Mutating an antibody Fv against a Nitriliruptor ester cyclase

Target, ester cyclase from Nitriliruptor sp. (possibly a single domain of it): MAETRAMTTTQLRTTILEFLGAVNAHDVERTLGFFTDDAVWEGTGAATPAVGHDAIAKVLKDLFRGFPDVHFPLEDVEVYRAVDGDRALTYWTNIMTMEGPFGGFAATGRTAKGRGMCRYEFRDGKIAEHLIIFDEMELSRQLGLLPSDDSVGFRLLAGLQHLTTPIARRLRRH

Starting Fv: VH: EVQLQESGPSLVKPSQTLSLTCSVTGVSVDGGRWNWIRKFPGNKFEYMGYILSDGKTYYNPSLKSRISFTRDTSKNQFYLKLNSVTTEDTATYYCAITVLIIWGAGTTVTVSS VL: DVVMTQSPVSLPVSLGDQASISCRSSQSLLDKNGDTNLHWFLQKPGQSPKLLIYKDDIRLSGVPDRFSGSGSGTDFTFKISRVEAEDLGVYFCFQSVEKVGTFGGGTKLEIK

Modelled complex:
């Protein structure tokens, strides 16, 4: 039987906070050093997972290009260790200003305060899987990509959906 | 809103140690990258280096023997010490966050007898 | 190690003129992640430096589209298509390919 090395809870937390510290420094090379060579980055807003350092570097590069001030306050980070294995969940907050293009959208110059969760799976002391989940609609509203819930713009968007959705359903079925 | 403000002496004598404080509001110094930059007379900038959240520091090689950075998360401040100053250290000193996206107002330090 | 050579040192202009500022690096500023780590700052009189162009091609919000940057791995140009009074000040290029990057020598944009 193969014997696996387990990380302590302290090691998991320390590694996650050092990783986020590298992200907060916008240091792509240092951040990549926390990942296994074959690591997988998944998340909200991504069509396919980023696999390996080159793909993960592009995720980081795109984030820092869109949001040159993006920051995840380490004091806000909560770490929850899984019952089994070298796995953890985190809760985090961030602040970011959309100064560059991101996700196919032009910069809006708006500042958002985000929150979300990540799931980490470690192998040999490095991140092998990283999943990030956040409220994309709330972030989009703060960044000015979607109207607020109680605005005239939201009511117009909802009204438009009544017109376009029957057409889109018909086209997809054929 | 993130704001940075430098403070310290405006006049320091040669051979003394220059100590500067950057006070930060709107974000915690426990995380990220915290920079010191100075501007000499004649509009020449020098990036002095930075400190990371884990306490790791990176210094401009020209200053490495004389400079140190520290931080105090309970006060939300980070610090510059520059030893053995000369008149060549007369400059306006700035602190900045991350990739120099937000700068403090700057503090002018004159080194003279 | 990376030397940034910026020219001219002083650039006198009339309002409405085109302005062009050159910055050359001793090494390529393209990193292995595909970023070009060349940035442009403006310091107006009595103010802190302000980042205008980030990583070669990102014009920050609030920066007018009359400002533009172009370049290759070692040669970069910052242009203002029509200078306005609010554009006067000192412009700097800055490289961040090294952990502790370096600034160009600065270009003072001033009225003739």
């Amino acid at each position: 039987m193969a014997e696996t090395r387990a990380m302590t809870t302290t090691q998991l937390r320390t590694t996650i906070l050092e990783f986020l510290g590298a992200v907060n420094a916008h240091d792509v090379e240092r951040t990549l050093g926390f990942f296994t060579d074959d690591a997988v980055w998944e998340g909200t807003g991504a069509a396919t997972p980023a696999v390996g350092h080159d793909a993960i570097a592009k995720v980081l590069k795109d984030l820092f290009r869109g949001f040159p001030d993006v920051h995840f306050p380490l004091e806000d980070v909560e770490v929850y260790r899984a019952v089994d294995g070298d796995r953890a969940l985190t809760y985090w907050t961030n602040i970011m200003t959309m100064e560059g293009p991101f996700g196919g959208f032009a910069a809006t110059g708006r500042t958002a305060k985000g929150r979300g969760m990540c799931r980490y799976e470690f192998r040999d002391g490095k991140i092998a899987e990283h999943l990030i989940i956040f409220d994309e609609m709330e972030l989009s509203r703060q960044l000015g990509l979607l109207p607020s819930d109680d605005s005239v713009g939201f009511r117009l968007l909802a009204g438009l959906q009544h017109l376009t959705t029957p057409i889109a359903r018909r086209l997809r079925r054929h | 809103e993130v704001q940075l403000q430098e403070s310290g002496p405006s006049l320091v004598k040669p051979s003394q140690t220059l100590s500067l404080t950057c006070s930060v509001t709107g974000v915690s110094v426990d995380g990220g990258r915290w920079n010191w930059i100075r501007k000499f007379p004649g509009n020449k900038f020098e990036y002095m280096g930075y400190i990371l959240s884990d306490g790791k520091t990176y210094y401009n090689p020209s200053l490495k023997s004389r400079i140190s950075f520290t931080r105090d998360t309970s006060k939300n401040q980070f610090y510059l010490k520059l030893n053995s100053v000369t008149t060549e250290d007369t400059a306006t000193y700035y602190c900045a966050i991350t990739v120099l996206i937000i700068w403090g107002a700057g503090t002018t330090v004159t080194v003279s007898s | 190690d990376v030397v940034m050579t910026q020219s001219p040192v002083s650039l006198p202009v009339s309002l409405g003129d085109q302005a062009s500022i050159s910055c050359r690096s001793s090494q390529s500023l393209l990193d292995k992640n595909g970023d070009t780590n060349l940035h442009w700052f403006l310091q107006k009189p009595g103010q802190s430096p302000k980042l205008l162009i980030y990583k070669d091609d990102i014009r920050l919000s609030g920066v007018p589209d009359r400002f533009s940057g172009s370049g290759s791995g070692t040669d970069f140009t910052f242009k203002i298509s029509r200078v306005e009074a609010e554009d006067l000040g000192v412009y700097f290029c800055f490289q961040s390919v090294e952990k502790v990057g370096t600034f160009g020598g600065g270009t003072k944009l001033e009225i003739k």

The site is a largely helical, highly charged surface. The heavy chain (HC) faces the region around Ala25, His26, Arg30 and His71, while the light chain (LC) covers Lys61, Arg65 and the loop holding Glu99. Antibody residues always carry HC or LC, and unprefixed residues belong to the target. Numbering runs sequentially along each chain and follows no antibody scheme. All structures and outcomes here are predictions from a model, and none has been checked by experiment. Each round mutates the template, meaning the best design so far.

1. HC S28K lengthens a CDR-H1 serine that only grazes His71 and Glu75. Predicted affinity increases, and the mutation enters the template. The lysine rests against Glu75, and nearby HC Asp30 gains contact with Leu74, although HC Tyr58 loses its hydrogen bond to Arg30. A longer, positive side chain probably suits this acidic spot, even without a salt bridge.

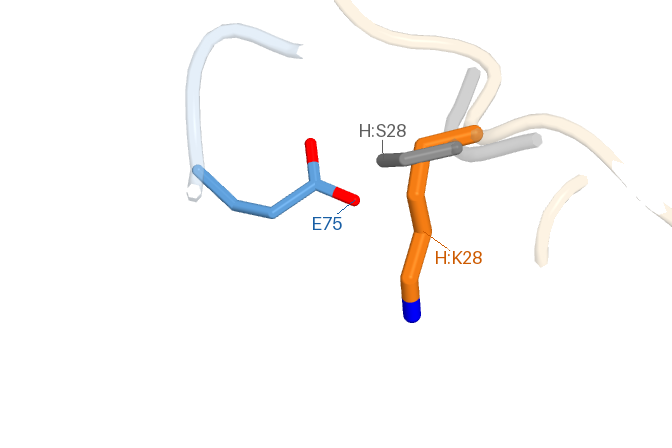
HC S28K beside Glu75, with the old side chain in gray, the new one in orange and the target in blue. Dashes in these pictures mark polar contacts in a single prediction; the text goes by what most predictions agree on, which may be fewer bonds.

2. HC D30W replaces a CDR-H1 aspartate that lies against Leu74, hydrogen-bonds to its backbone and sits near the similarly charged Glu75. The variant is expected to be a much weaker binder, so the template stands. The model cannot place it reliably on the target, which leaves the cause unclear. Exchanging the acid for a large aromatic ring removes a possible repulsion along with the hydrogen bond, and in this template the trade is unfavorable.

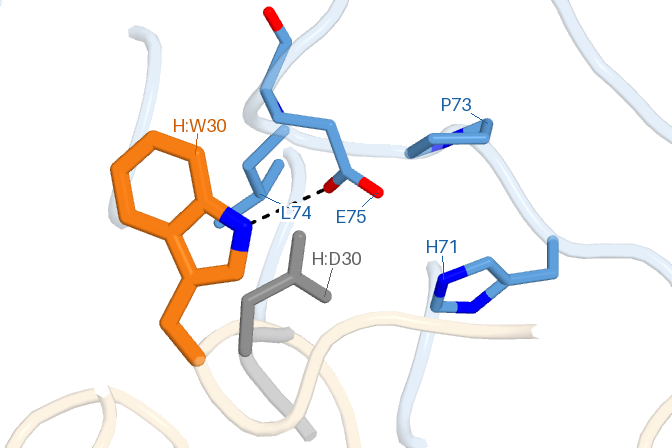
HC D30W with His71, Pro73, Leu74 and Glu75.

3. HC S53V/LC S61R changes a serine in each chain. HC Ser53, in CDR-H2, has only faint contact with Gly21, whereas LC Ser61, in CDR-L2, hydrogen-bonds to Glu99 through both backbone and side chain. By the model, this variant is far less likely to bind, and both mutations are dropped. No dependable binding geometry emerges. Disturbing the bonds to Glu99 is a plausible cause, but the valine could also contribute.

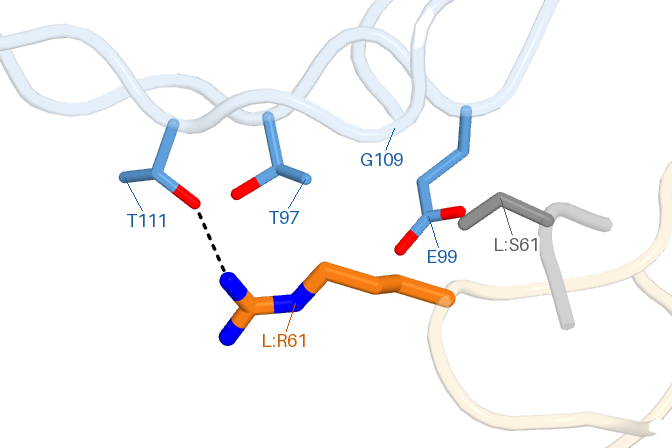
LC S61R with Thr97, Glu99, Gly109 and Thr111.

4. LC N33Y puts an aromatic ring in CDR-L1, where the asparagine leans on Lys61. The mutation is expected to reduce affinity and is not kept. The tyrosine touches Val28, Leu32, Ala57 and Lys61, and its backbone hydrogen-bonds to Lys61. Elsewhere, Glu75 gains a salt bridge with HC Lys28 and a hydrogen bond from its backbone to HC Asp30. These added contacts do not explain the loss, a reminder that a fuller interface need not be a better one.

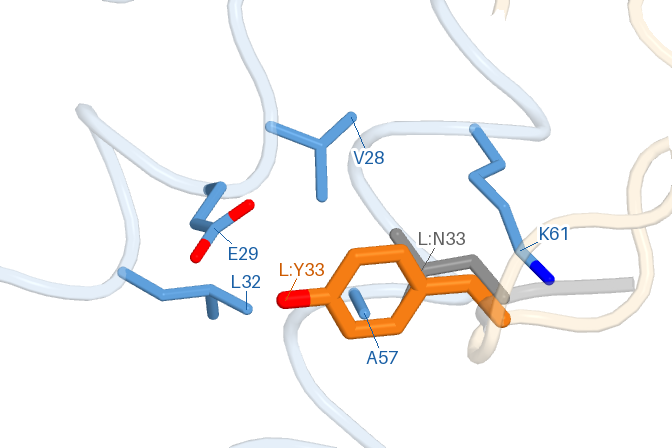
LC N33Y among Val28, Glu29, Leu32, Ala57 and Lys61.

5. LC I58Q makes a CDR-L2 position polar, replacing an isoleucine that sits against Arg65 and Pro101. Predicted affinity decreases, and the isoleucine stays. The glutamine hydrogen-bonds to the backbone of Arg65 and touches Gly100 and Pro101, but it gives up the packing against Arg65. That nonpolar contact may be worth more than a hydrogen bond whose partners must first shed water.

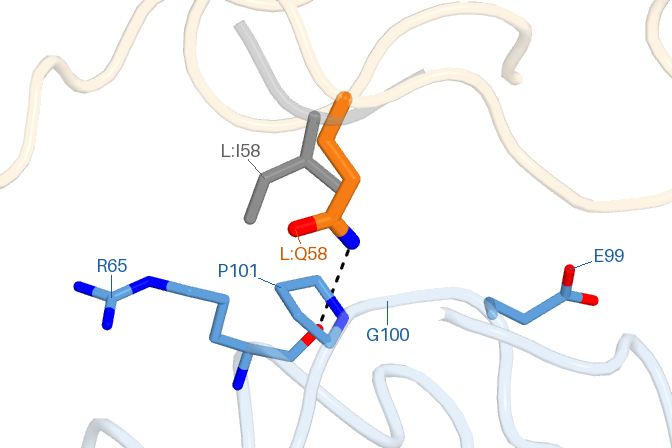
LC I58Q near Arg65, Glu99, Gly100 and Pro101.

6. HC K28R keeps the positive charge of the CDR-H1 lysine that contacts Glu75. The model finds the variant less likely to bind, so the template retains lysine. Arginine also lies against Glu75, but HC Asp30 no longer packs against Leu74. Charge alone seems insufficient here, and the broader guanidinium group may seat the loop less well.

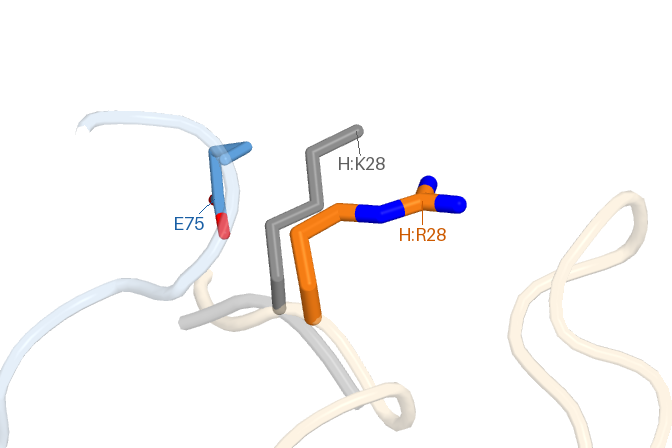
HC K28R next to Glu75.

7. HC R33F exchanges a CDR-H1 arginine that rests on Ala25 and hydrogen-bonds to its backbone. Predicted affinity falls sharply, and the mutation is discarded. The modelled complex is too uncertain to yield new contacts. Phenylalanine has no side-chain hydrogen-bond donor and is less flexible than arginine, so it probably cannot reproduce this hold on the target's backbone.

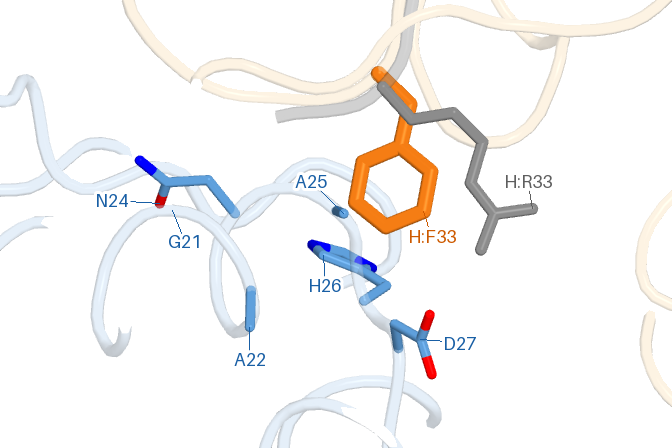
HC R33F, overlaid on the earlier design's pose, with Gly21, Ala22, Asn24, Ala25, His26 and Asp27.

8. HC G31L adds a side chain to a CDR-H1 glycine that lightly brushes Gly21, Asn24, His71 and Leu74. A much weaker binder is expected, and the glycine remains. The model settles on no trustworthy arrangement of the complex. With target residues close on several sides, leucine may lack room, or the loop may need a backbone shape that glycine adopts more easily.

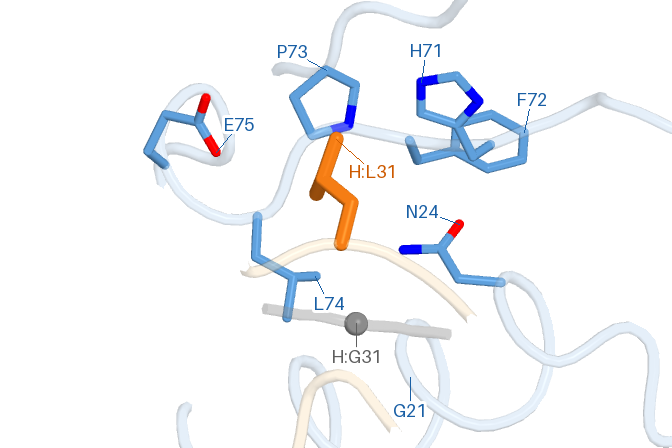
HC G31L with Gly21, Asn24 and the stretch from His71 to Glu75.

9. LC N33Y/K99R alters the CDR-L1 asparagine that touches Lys61 and the CDR-L3 lysine that forms a salt bridge with Asp27. The pair is expected to enhance affinity, and both mutations join the template. LC Arg99 preserves the bridge, while LC Tyr33 hydrogen-bonds to Asp54 and lies along a helix at Asp54, Ala57, Lys58 and Lys61. HC Asp30 also gains a hydrogen bond to the backbone of Glu75. Since the tyrosine alone is unfavorable in round 4, the arginine makes the difference in its presence, perhaps by favoring this different seat for the ring. Whether the arginine would help alone is unknown.

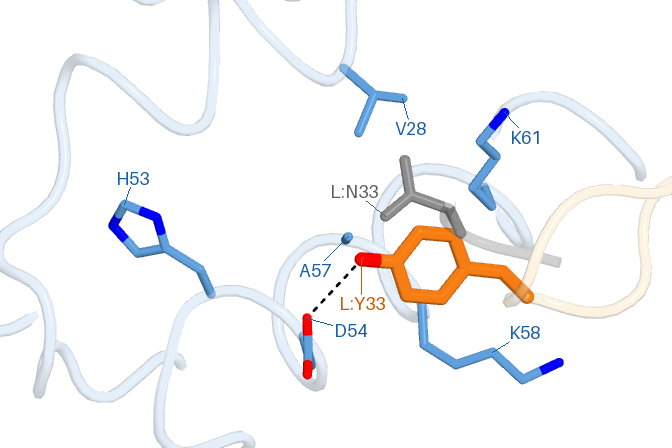
LC N33Y with Val28, His53, Asp54, Ala57, Lys58 and Lys61.

10. HC L52Q swaps the CDR-H2 leucine lying against Arg30 for an amide. The variant is far less likely to bind, by the model, and is set aside. Yet the glutamine touches Ala25 and hydrogen-bonds to Asp27 and Arg30. In addition, HC Ser53 meets Gly21, LC Asp35 pairs with Lys61, and HC Asp54 is no longer close to the like charge of Glu18. These changes do not account for so large a loss, though burying a polar group in place of leucine may be costly.

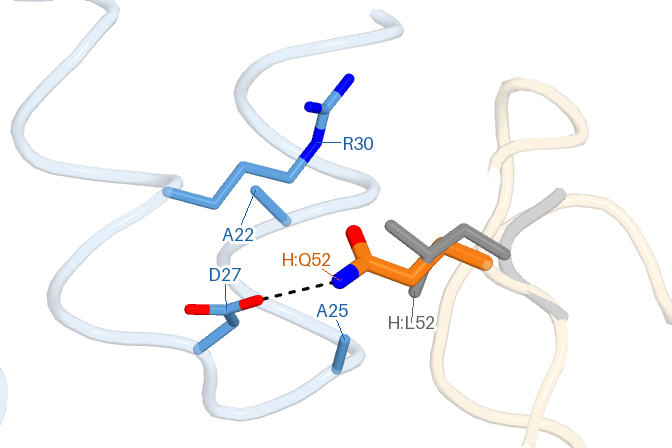
HC L52Q among Ala22, Ala25, Asp27 and Arg30.

11. LC S61D introduces an acid at the CDR-L2 serine whose backbone and hydroxyl both bond to Glu99. This is expected to reduce affinity greatly, so the serine is retained. The variant's position on the target cannot be assigned with confidence. Aspartate cannot stand in for the hydroxyl as a donor and would likely repel Glu99. Together with the less clear-cut round 3, this suggests a need for a small, neutral donor.

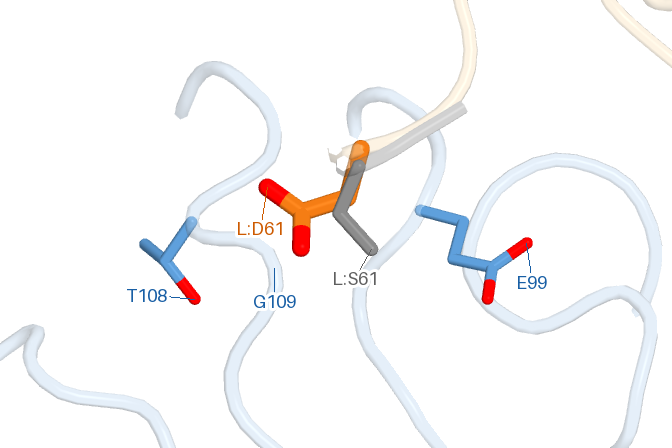
LC S61D near Glu99, Thr108 and Gly109.

12. HC T98Y enlarges a CDR-H3 threonine that contacts His26. The result is expected to be a weaker binder, leaving the template as it is. The tyrosine lies against His71 and no longer against His26. The ring probably reaches past a spot that the short threonine fits well.

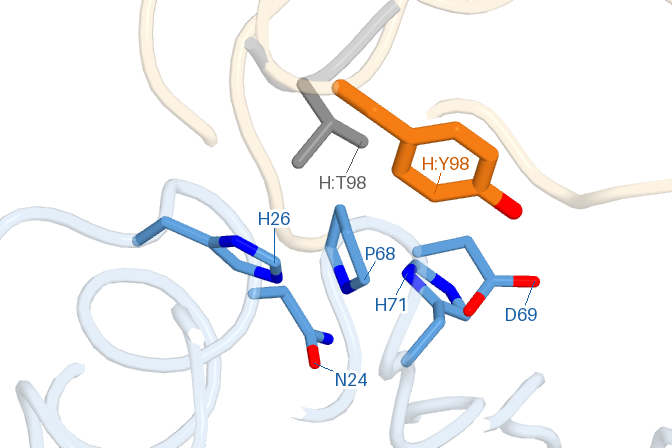
HC T98Y with Asn24, His26, Pro68, Asp69 and His71.

13. HC Y58D/LC D35T changes two residues with only marginal contacts in the template: HC Tyr58 of CDR-H2 with Asp27 and Arg30, and LC Asp35 of CDR-L1 with Lys61 and Arg65. Predicted affinity decreases, and neither mutation is carried forward. The new aspartate just skims Arg30, as the threonine does Lys61. HC Arg33 gains a salt bridge with Asp27, but the bridges from HC Asp54 to Arg30 and from LC Lys32 to the target's Asp54 disappear, and LC Arg99 comes near the positive Arg30. This reshuffling of charges may explain the loss, which cannot be assigned to either mutation alone.

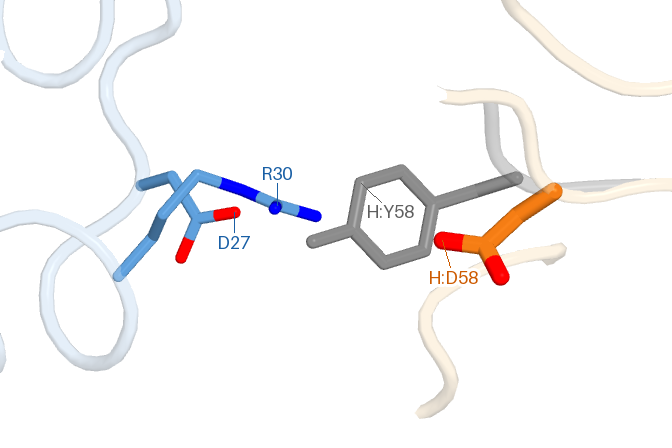
HC Y58D beside Asp27 and Arg30.

14. LC N37A trims a CDR-L1 asparagine that scarcely reaches Lys61. The model makes binding less likely, and the asparagine stays. Alanine has no consistent contact with the target, and the rest of the loop changes partners. LC Lys32 trades its salt bridge with Asp54 for one with Glu29, while LC Tyr33 gains contact with Val28 and a hydrogen bond to Glu29. The asparagine may therefore help position CDR-L1 despite touching little itself.

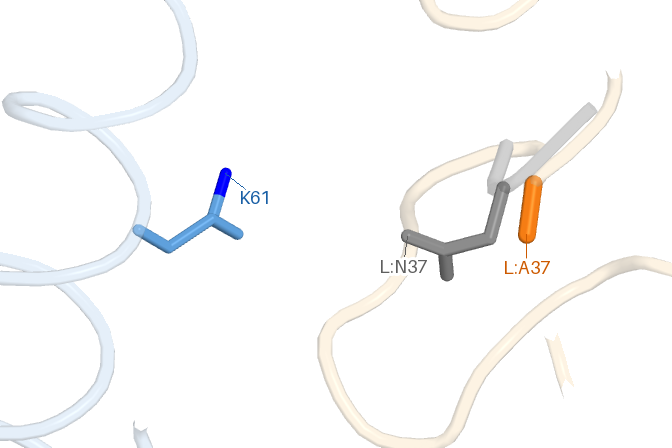
LC N37A with Lys61.

15. HC R33Y places a tyrosine at the CDR-H1 arginine that contacts Ala25 and bonds to its backbone. A large drop in affinity is predicted, so the template keeps arginine. No reliable complex is available to inspect. Tyrosine can donate a hydrogen bond, yet it fares poorly like phenylalanine, which suggests that the reach, flexibility or charge of arginine matters too.

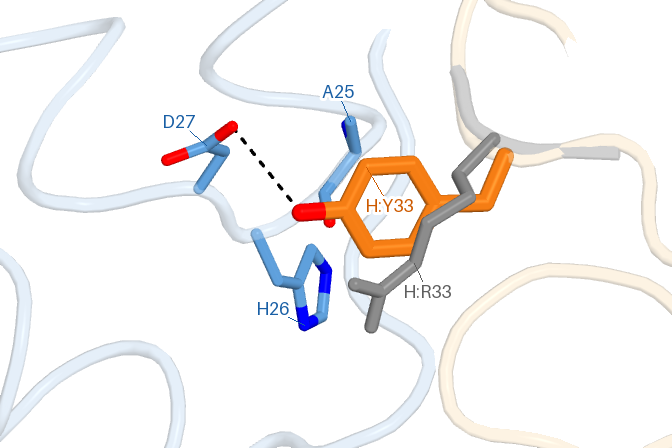
HC R33Y near Ala25, His26 and Asp27.

16. HC D30W/L52I combines mutations in CDR-H1 and CDR-H2. In the template, HC Asp30 touches Leu74 and hydrogen-bonds to the backbone of Glu75 while sitting near its negative charge, and HC Leu52 rests on Arg30. The variant is expected to be a stronger binder and becomes the template. The tryptophan spreads over Leu17, Leu74 and Glu75, the isoleucine contacts both Ala25 and Arg30, and the backbone of HC Gly31 gains a hydrogen bond to Asn24. Covering the target's leucines and removing a repulsion are plausible benefits. However, the same tryptophan is strongly disfavored in round 2, so it seems to depend on HC Ile52, the LC mutations from round 9, or both.

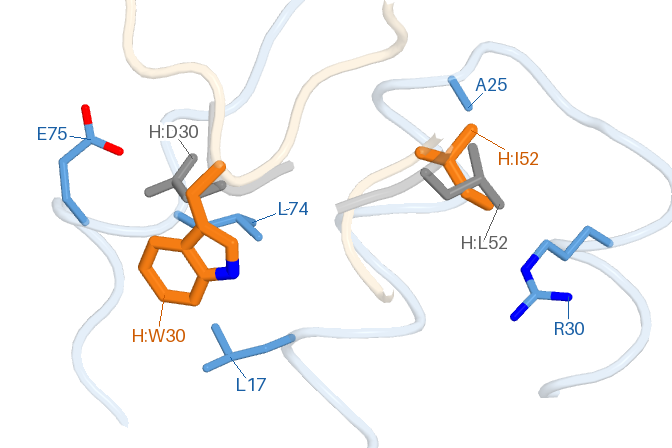
HC D30W/L52I with Leu17, Ala25, Arg30, Leu74 and Glu75.

17. LC Y54F/D57S removes a hydroxyl from the framework and a charge from CDR-L2. LC Tyr54 hydrogen-bonds to the backbone of Phe64 and lies against Arg65 and Pro68, while LC Asp57 only grazes Arg65. The pair is expected to reduce affinity and is not adopted. Phenylalanine keeps the packing but loses the hydrogen bond, and the serine makes no lasting contact. The missing bond is a likely cause, although less negative charge near Arg65 could also matter.

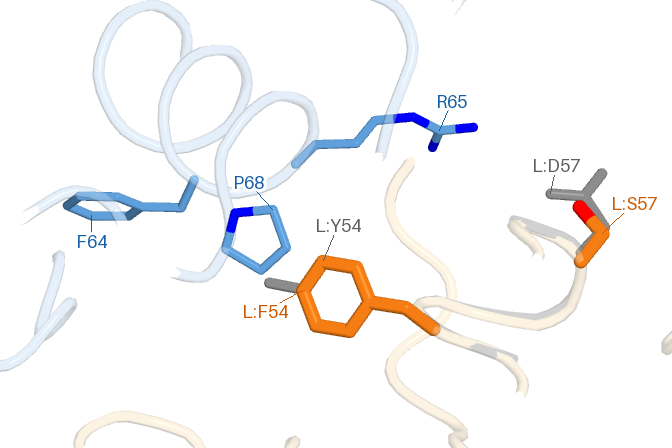
LC Y54F/D57S with Phe64, Arg65 and Pro68.

The best design overall is the template from round 16, carrying HC S28K/D30W/L52I and LC N33Y/K99R. It is expected to be a much stronger binder than the starting Fv, and its interface is modelled with confidence.

Final Fv: VH: EVQLQESGPSLVKPSQTLSLTCSVTGVKVWGGRWNWIRKFPGNKFEYMGYIISDGKTYYNPSLKSRISFTRDTSKNQFYLKLNSVTTEDTATYYCAITVLIIWGAGTTVTVSS VL: DVVMTQSPVSLPVSLGDQASISCRSSQSLLDKYGDTNLHWFLQKPGQSPKLLIYKDDIRLSGVPDRFSGSGSGTDFTFKISRVEAEDLGVYFCFQSVERVGTFGGGTKLEIK

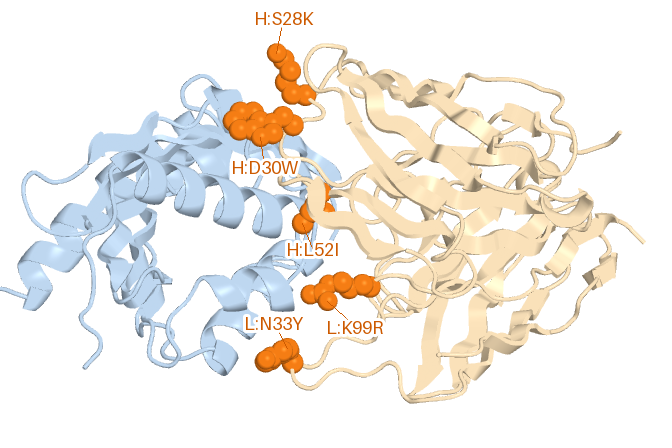
The whole final complex, with the target in pale blue, the binder in pale orange and the side chains that differ from the start as orange spheres.

On the heavy chain, the predictions favor close packing around a few backbone hydrogen bonds. CDR-H1 does best with lysine at HC 28 beside Glu75, glycine at HC 31 against Asn24, and arginine at HC 33 holding the backbone of Ala25. HC 52 suits a branched nonpolar side chain against Ala25 and Arg30, and HC 98 a compact one against His26. Tryptophan at HC 30 covers Leu17 and Leu74, but is favored only in the design that also has HC Ile52, LC Tyr33 and LC Arg99.

On the light chain, the predictions favor tyrosine at LC 33 along the helix from Asp54 to Lys61, paired with arginine at LC 99, which bridges to Asp27 and Glu29 in the final model. They also favor tyrosine at LC 54 bonded to the backbone of Phe64, a nonpolar residue at LC 58 against Arg65 and Pro101, and serine at LC 61 for Glu99. Further salt bridges complete the interface: HC Asp54 with Arg30, LC Asp31 with Lys61, LC Lys32 with the target's Asp54, and LC Asp35 with Arg65.

The model disfavors bulk at HC 31 and HC 98, aromatic rings at HC 33, arginine at HC 28, charge at LC 61 and trimming LC Asn37. It also disfavors glutamine at HC 52 or LC 58, even though new hydrogen bonds form. Added contacts alone are a poor guide on this target, and a large aromatic residue that lowers predicted affinity by itself can still belong to a favorable combination.